An asparagine in a loop of the target, an HTH LytTR-type domain-containing protein from Hymenobacter, met both the framework and CDR3 of the starting nanobody. All structures were predicted, and the binding outcomes were computed from their interfaces rather than measured.

Target sequence: MRLAEVWLFEISGSYTQIYFDQHRPLIPRTLQHLEQRLDGRVFFRANRQQIINLNWVESIEPWFSNTLKIRLRGGPEVEVSRQQSGRFRELLSL

Starting nanobody: QVQLVESGGGLVQAGGSLRLSCAASGSFFRINLMGWYRQAPGKQREVVATSYLAGADYYADSVKGRFTISRDNDKNTVDLQMNNLKPEDTADYYCRALPEIAPGTYRFYWGQGTQVTVSS

Computed backbone of the complex, before any changes:
Amino acid sequence: MRLAEVWLFEISGSYTQIYFDQHRPLIPRTLQHLEQRLDGRVFFRANRQQIINLNWVESIEPWFSNTLKIRLRGGPEVEVSRQQSGRFRELLSL
Amino acid sequence: QVQLVESGGGLVQAGGSLRLSCAASGSFFRINLMGWYRQAPGKQREVVATSYLAGADYYADSVKGRFTISRDNDKNTVDLQMNNLKPEDTADYYCRALPEIAPGTYRFYWGQGTQVTVSS
């Protein structure tokens, strides 16, 4: 598995679920741990439960309460939290 | 819809230069971000340089000082001037852009790519 192929890391109970192609493996690593190891120009903490791969973002639209809704490759929709929306807009010149 | 078309790729000797260009066309308000990515055979696609509407441009460490990104907002083009090319710069180069296609709504597009080969 290559990191470039990953669309999304998502909390699933005490594990983190990885999304790439049709695969959904679980790993025993926290999003905090992953966030510190992953390249921040490629992977972005969208909210408390999800880290997204910016290379696989397909669209961005406004959402409730000054949040943003994004669609990733493969169909997942992820909400960028209010707390993270400022960083996200800055990173992408929105 | 929006289309991105790259040009300028080719074969060049190490130490040489190439200039890549990407033109955006279609229906959009403005393009918030335009950039260049590359993918060598068997390797992950990586960002090379990004041009933002405001603020400093971004360059990967491997190309700083050798590559210069520039954009023309009137023509909706982004260019990548590549100087002092090395064999490790050999890759397919892709344009990627983030136009605002409706108020507050943005969609990423990729170009088809242009091949750069740097021979020693």
């Amino acid at each position: 598995m290559r990191l470039a192929e990953v669309w999304l890391f998502e909390i699933s109970g005490s594990y983190t679920q990885i999304y790439f192609d049709q695969h959904r493996p679980l790993i025993p690593r926290t999003l905090q741990h992953l966030e510190q190891r992953l390249d921040g120009r490629v992977f972005f903490r969208a909210n408390r439960q999800q880290i997204i791969n910016l290379n696989w973002v397909e669209s961005i639209e406004p959402w409730f309460s000054n949040t943003l809704k994004i669609r990733l490759r493969g169909g997942p929709e992820v909400e960028v939290s209010r707390q993270q929306s400022g960083r996200f807009r800055e990173l992408l010149s929105l | 819809q929006v289309q991105l078309v790259e040009s300028g790729g080719g074969l060049v000797q190490a130490g040489g230069s190439l200039r890549l260009s990407c033109a955006a066309s279609g229906s959009f308000f403005r393009i918030n971000l335009m950039g260049w990515y590359r993918q060598a055979p068997g390797k992950q696609r990586e960002v090379v340089a990004t041009s933002y509407l405001a603020g400093a441009d971004y360059y990967a460490d491997s190309v700083k000082g050798r590559f210069t990104i520039s954009r023309d907002n009137d023509k909706n083009t982004v260019d990548l001037q590549m100087n002092n090319l090395k064999p490790e710069d050999t890759a397919d180069y892709y344009c990627r852009a983030l136009p605002e296609i409706a108020p507050g709504t943005y969609r990423f597009y990729w170009g088809q790519g242009t091949q750069v080969t740097v021979s020693s």

Numbering is sequential along each chain, not by an antibody scheme. Binder Y37 and R96 hydrogen-bonded to that asparagine, N55, while binder Y106 and F108 paired with the target strand at I60 and E58. CDR1 and CDR2 met the target's C-terminal end.

In trial 1, the binder mutations Y58P and G104S ranked worse than the starting sequence. Proline gave up most of the CDR2 tyrosine's contact with target R41, while serine in CDR3 settled against target P62. Lost packing or a constrained backbone may have been responsible, but neither mutation was isolated.

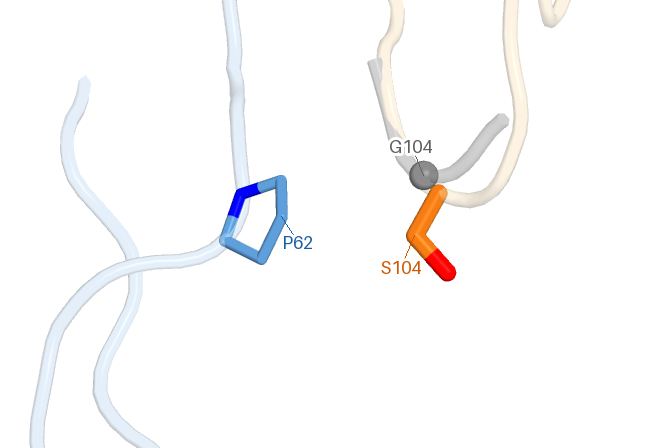
G104S beside target P62, with the old side chain in gray, the new one in orange and the target in blue. Only one of the repeated predictions is pictured each time, with dashes for its possible hydrogen bonds; the text counts only contacts that most of the models share.

Trial 2, Y52W with Y106V, was predicted to impair binding severely. The pose shifted, with W52 lying against target L54 and L92 instead of S93. Valine kept the backbone bond to target I60 but no longer reached L94, suggesting that it was too short to bridge them.

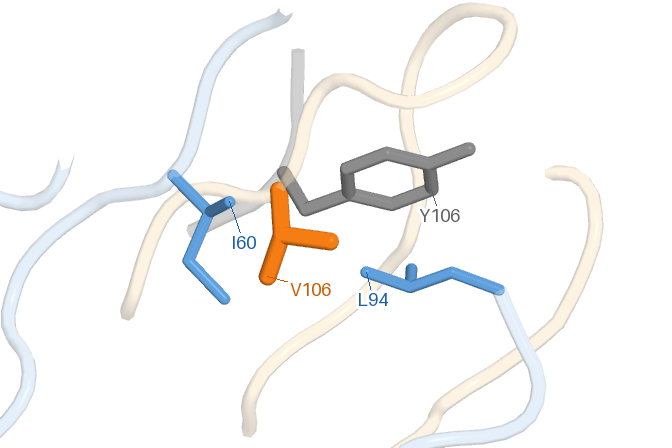
Y106V with target I60 and L94.

Y58W and R96V ranked worse in trial 3. Tryptophan still rested on target R41, but valine lost the arginine's hydrogen bonds to the target backbone at L54, N55 and V57, the likelier cause. Binder R45 also approached the like-charged target R73.

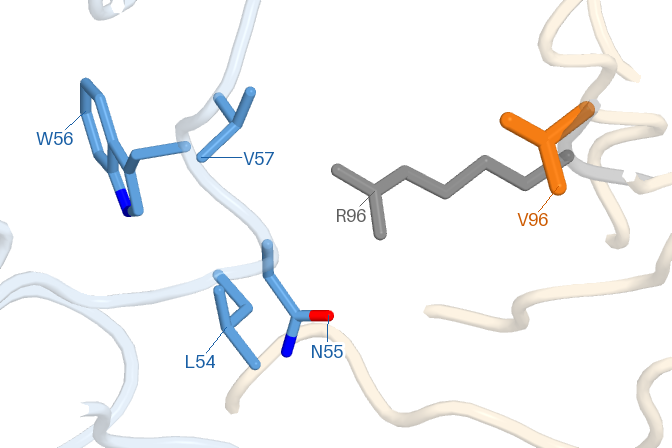
R96V with target L54, N55, W56 and V57.

Trial 4 combined Y58E with R107T and left the ranking essentially unchanged. Glutamate lost the packing on target R41, which suggested that this contact was dispensable here. Binder position 107 only grazed target E58 and S59 with either side chain.

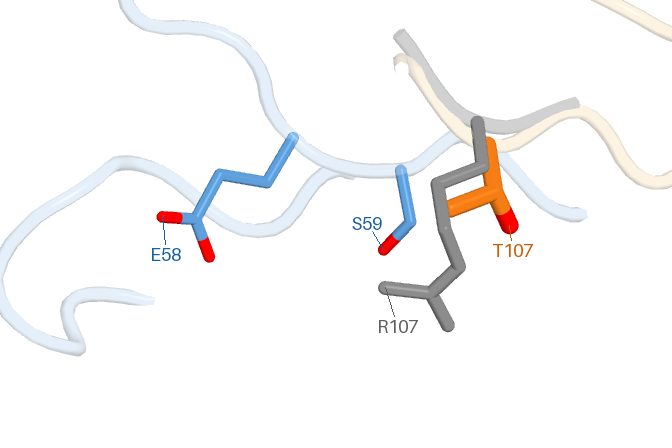
R107T beside target E58 and S59.

In trial 5, Y52S and P99A were predicted to improve binding, and the variant became the parent sequence. Serine in CDR2 only brushed target S93, where tyrosine had packed, and position 99 made no stable contact in either form. Removing a bulky ring may have eased crowding, although the contacts alone did not explain the gain.

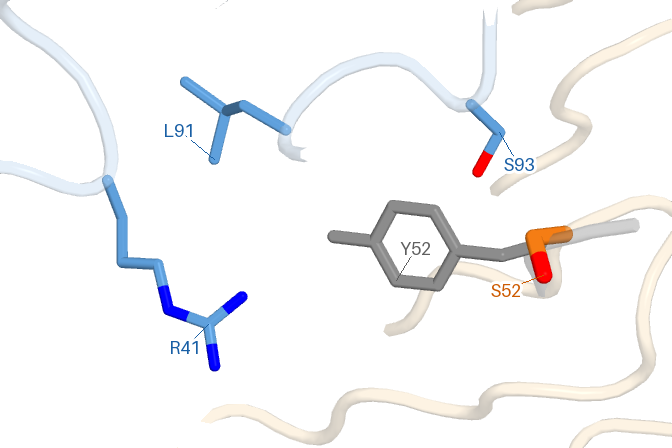
Y52S with target R41, L91 and S93.

L33V and the reversion A99P, in trial 6, ranked level with the parent sequence and were not retained. Valine in CDR1 sat more fully against target L92, and proline stayed clear of the target. That proline returned without evident cost pointed to Y52S as the source of the preceding gain, though L33V could have masked an effect.

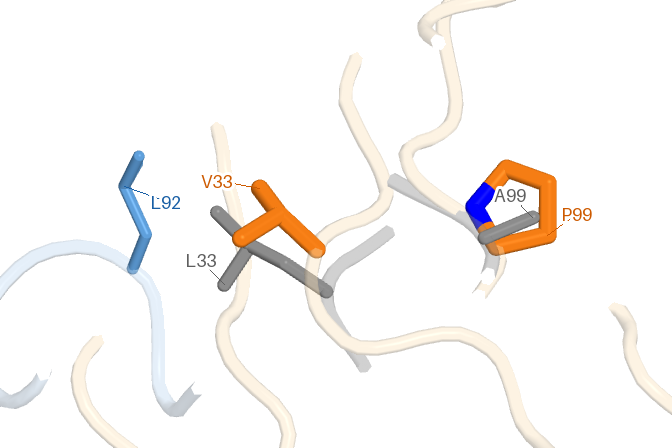
L33V and A99P, with target L92.

With A54R and G55L, the trial 7 design was predicted to bind more tightly, and both mutations were carried forward. Neither CDR2 position had previously held a contact. Arginine now hydrogen-bonded to the target backbone at R89 and L94 and lay along S93, while leucine covered target E90 and L91. The longer side chains plausibly supplied donors for exposed oxygens and nonpolar cover for the helix end, but their contributions were not separated.

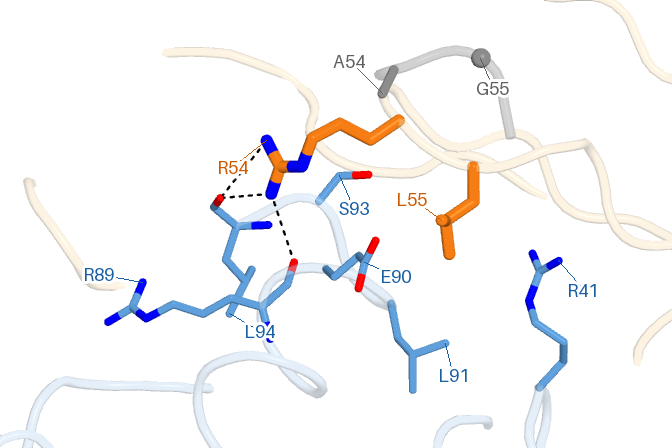
A54R and G55L with target R41, R89, E90, L91, S93 and L94, the old binder overlaid on the new pose.

Trial 8 introduced Y58D and G104V and ranked far worse. Aspartate exchanged the tyrosine's hydrogen bond to target D39 for a salt bridge with R41, and valine packed against target P62. These apparently reasonable contacts did not explain so large a decline. Repulsion from target D39 or loss of glycine's flexibility in CDR3 may have contributed.

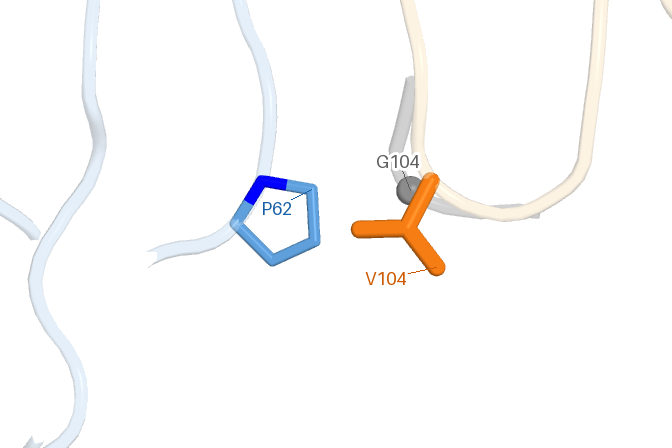
G104V beside target P62.

R30G and L33V made little difference to predicted binding in trial 9, and the parent sequence stood. Position 30 had no lasting contact before or after. Valine again fitted against target L92 without evident benefit.

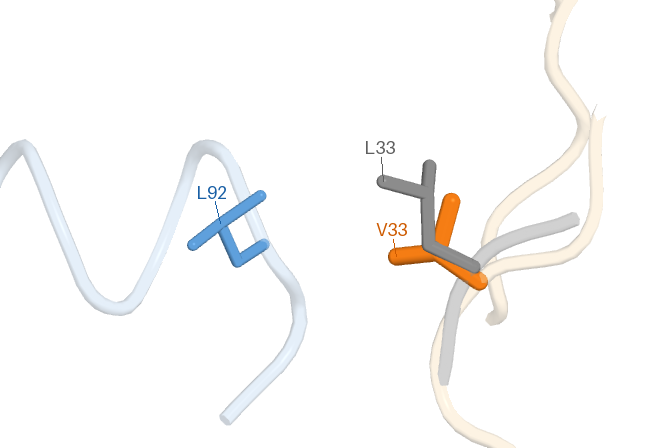
L33V beside target L92.

In trial 10, the variant carrying R54V and R96L was predicted to bind far more weakly. Both sets of arginine hydrogen bonds to the target backbone disappeared, at R89 and L94 and at L54, N55 and V57. Aliphatic side chains cannot donate such bonds, which probably accounted for the decline.

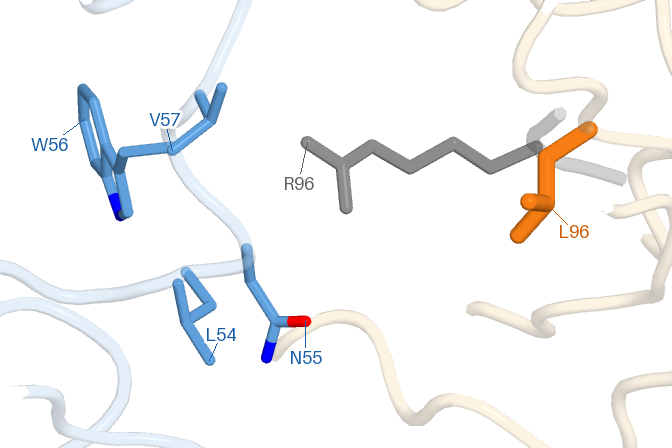
R96L with target L54, N55, W56 and V57.

Trial 11, R30T with R96N, ranked worse. Position 30 remained out of contact, making R96N the probable cause. Asparagine can donate hydrogen bonds but was apparently too short to reach the target backbone around N55. As with valine and leucine at this position, binder R45 came close to target R73.

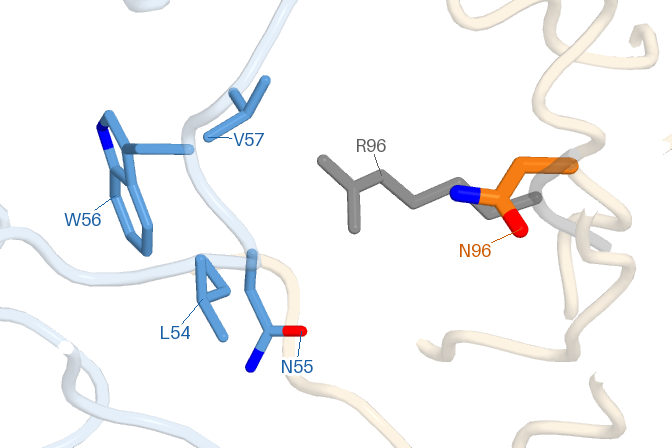
R96N with target L54, N55, W56 and V57.

L53T and T105Y ranked better in trial 12 and entered the parent sequence. Threonine kept the backbone hydrogen bond to target S93 and replaced leucine's packing with a second bond, a natural match for a small polar partner. Tyrosine spread over target E61 and P62, which T105 had only skimmed. Binder L33, R54 and L55 also gained packing, and either mutation could have driven the improvement.

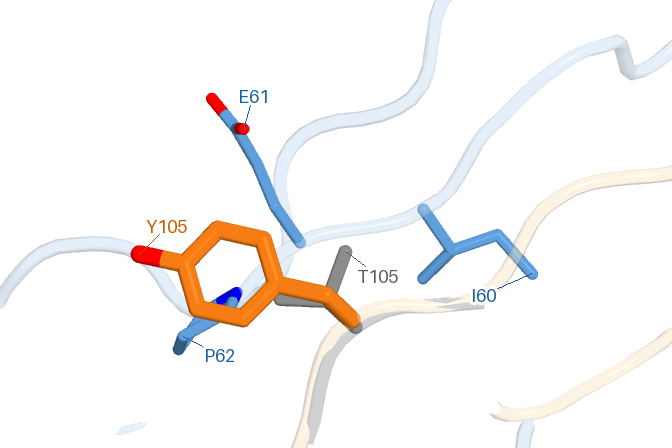
T105Y with target I60, E61 and P62.

Trial 13 tested N32Q and S52T, which ranked about the same and were not kept. Glutamine preserved the amide's hydrogen bond to the backbone of target S93, along with its packing. Threonine lost the bond that binder S52 had by then formed with that residue, suggesting that it mattered little.

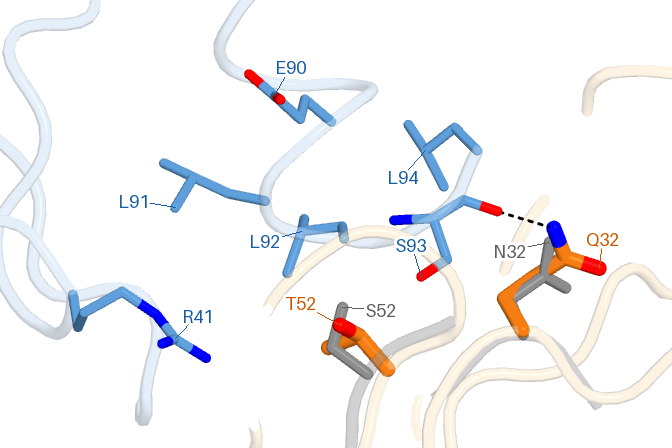
N32Q and S52T with target R41 and E90 through L94.

N32F and D57Q were predicted to impair binding greatly in trial 14. Phenylalanine lay against target S93 and L94 but could not replace the asparagine's hydrogen bond, and binder T53 lost both of its bonds to target S93. Position 57 gave up only a marginal contact with target R41, so disruption of the polar network seemed the better explanation.

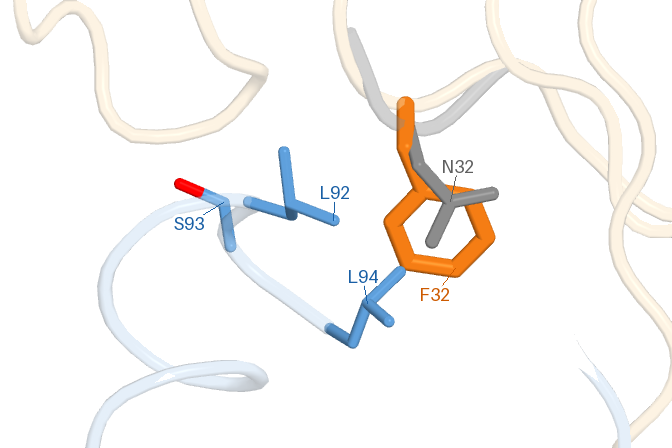
N32F with target L92, S93 and L94.

In trial 15, R54T with D57Y ranked worse. Threonine lost the arginine's packing on target E90 and its hydrogen bond to the L94 backbone. Tyrosine gained a bond to the backbone of target L91, which apparently did not compensate. Like valine earlier, threonine probably lacked the reach needed at position 54.

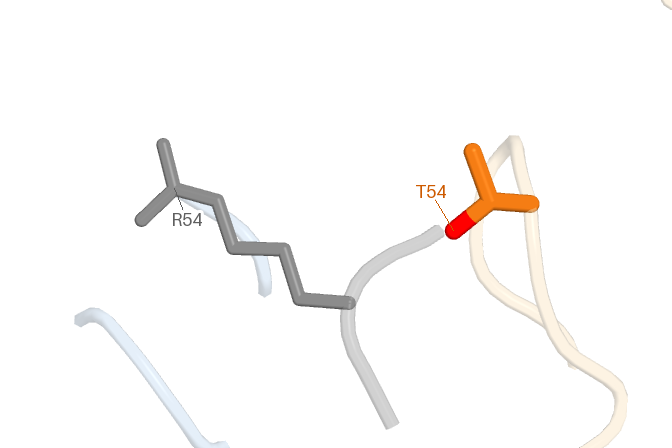
R54T, with the old binder overlaid on the new pose and no target residue near enough to draw.

The trial 16 variant, T53S with Y58R, was predicted to bind more weakly. Serine no longer engaged target S93 despite its hydroxyl, perhaps because threonine's branch had helped orient the loop. Arginine lost the tyrosine's hydrogen bond to target D39 and its packing on R41 and V42, possibly through repulsion from R41.

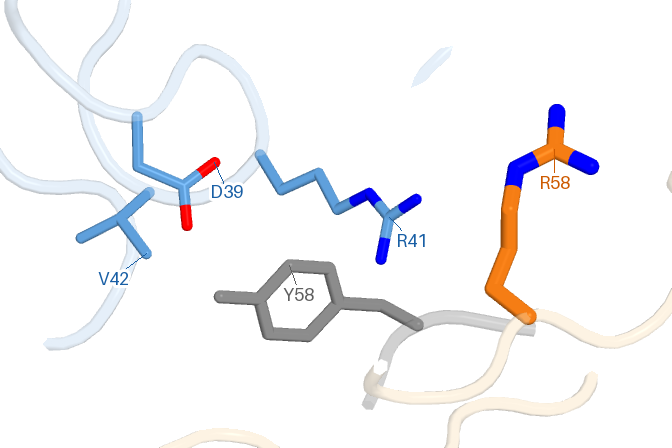
Y58R with target D39, R41 and V42.

Trial 17 paired Y58F with Y106W and ranked far worse. Phenylalanine, lacking a hydroxyl, lost the bond to target D39, as well as contact with V42. Tryptophan preserved the contacts with target I60 and L94, but binder T53 lost its bonds to target S93 and binder R107 neared the like-charged target R71. The larger ring may have disturbed its neighbors, although the mutations were not tested apart.

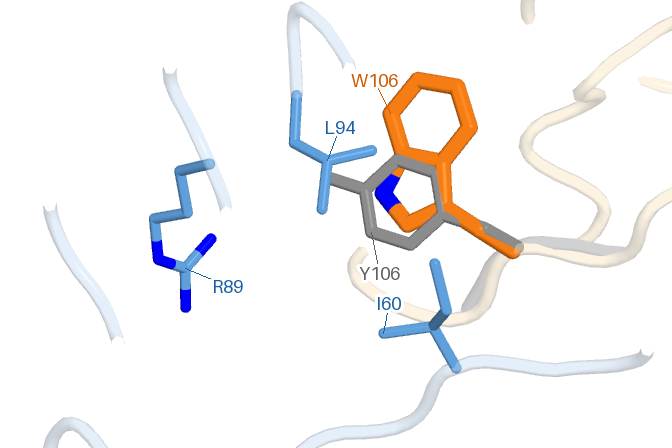
Y106W with target I60, R89 and L94.

The best design was that of trial 12, carrying Y52S, L53T, A54R, G55L, P99A and T105Y. It ranked far better than the starting nanobody, and its interface was predicted with confidence.

Final sequence: QVQLVESGGGLVQAGGSLRLSCAASGSFFRINLMGWYRQAPGKQREVVATSSTRLADYYADSVKGRFTISRDNDKNTVDLQMNNLKPEDTADYYCRALAEIAPGYYRFYWGQGTQVTVSS

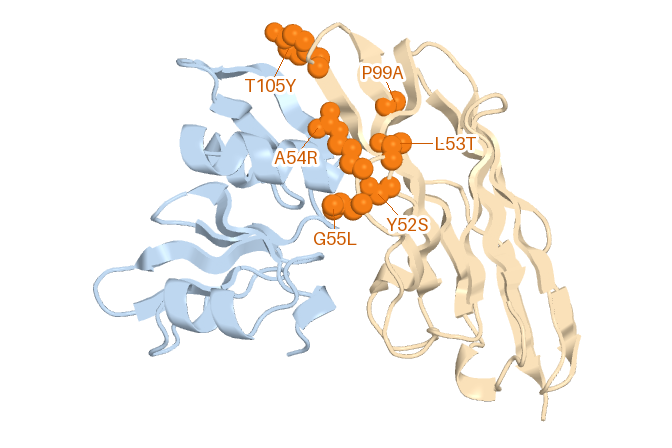
The final complex, with the target in pale blue, the binder in pale orange and side chains that differ from the start as orange spheres.

Overall, the predictions favored a binder that hydrogen-bonded to the target's backbone in three areas. Around target N55, they favored the long donor side chain of binder R96, with Y37 alongside. Along the target strand from E58 to P62, they favored backbone pairing through binder Y106 and F108, with aromatic packing from these and Y105. At the target's C terminus, the preferred binder had an amide at position 32, a small residue at 52, threonine at 53, arginine at 54 and leucine at 55. Binder Y58 also engaged target D39, R41 and V42, and although glutamate was tolerated there early, every replacement after CDR2 was remodeled came in a design that ranked worse.

The predictions disfavored shortening binder R54 or R96, placing bulky rings at 32 or 52, and replacing G104 or Y106, whereas changes at 30, 33 and 99 appeared to matter little. Because the mutations came in pairs, these preferences for individual positions remained inferences.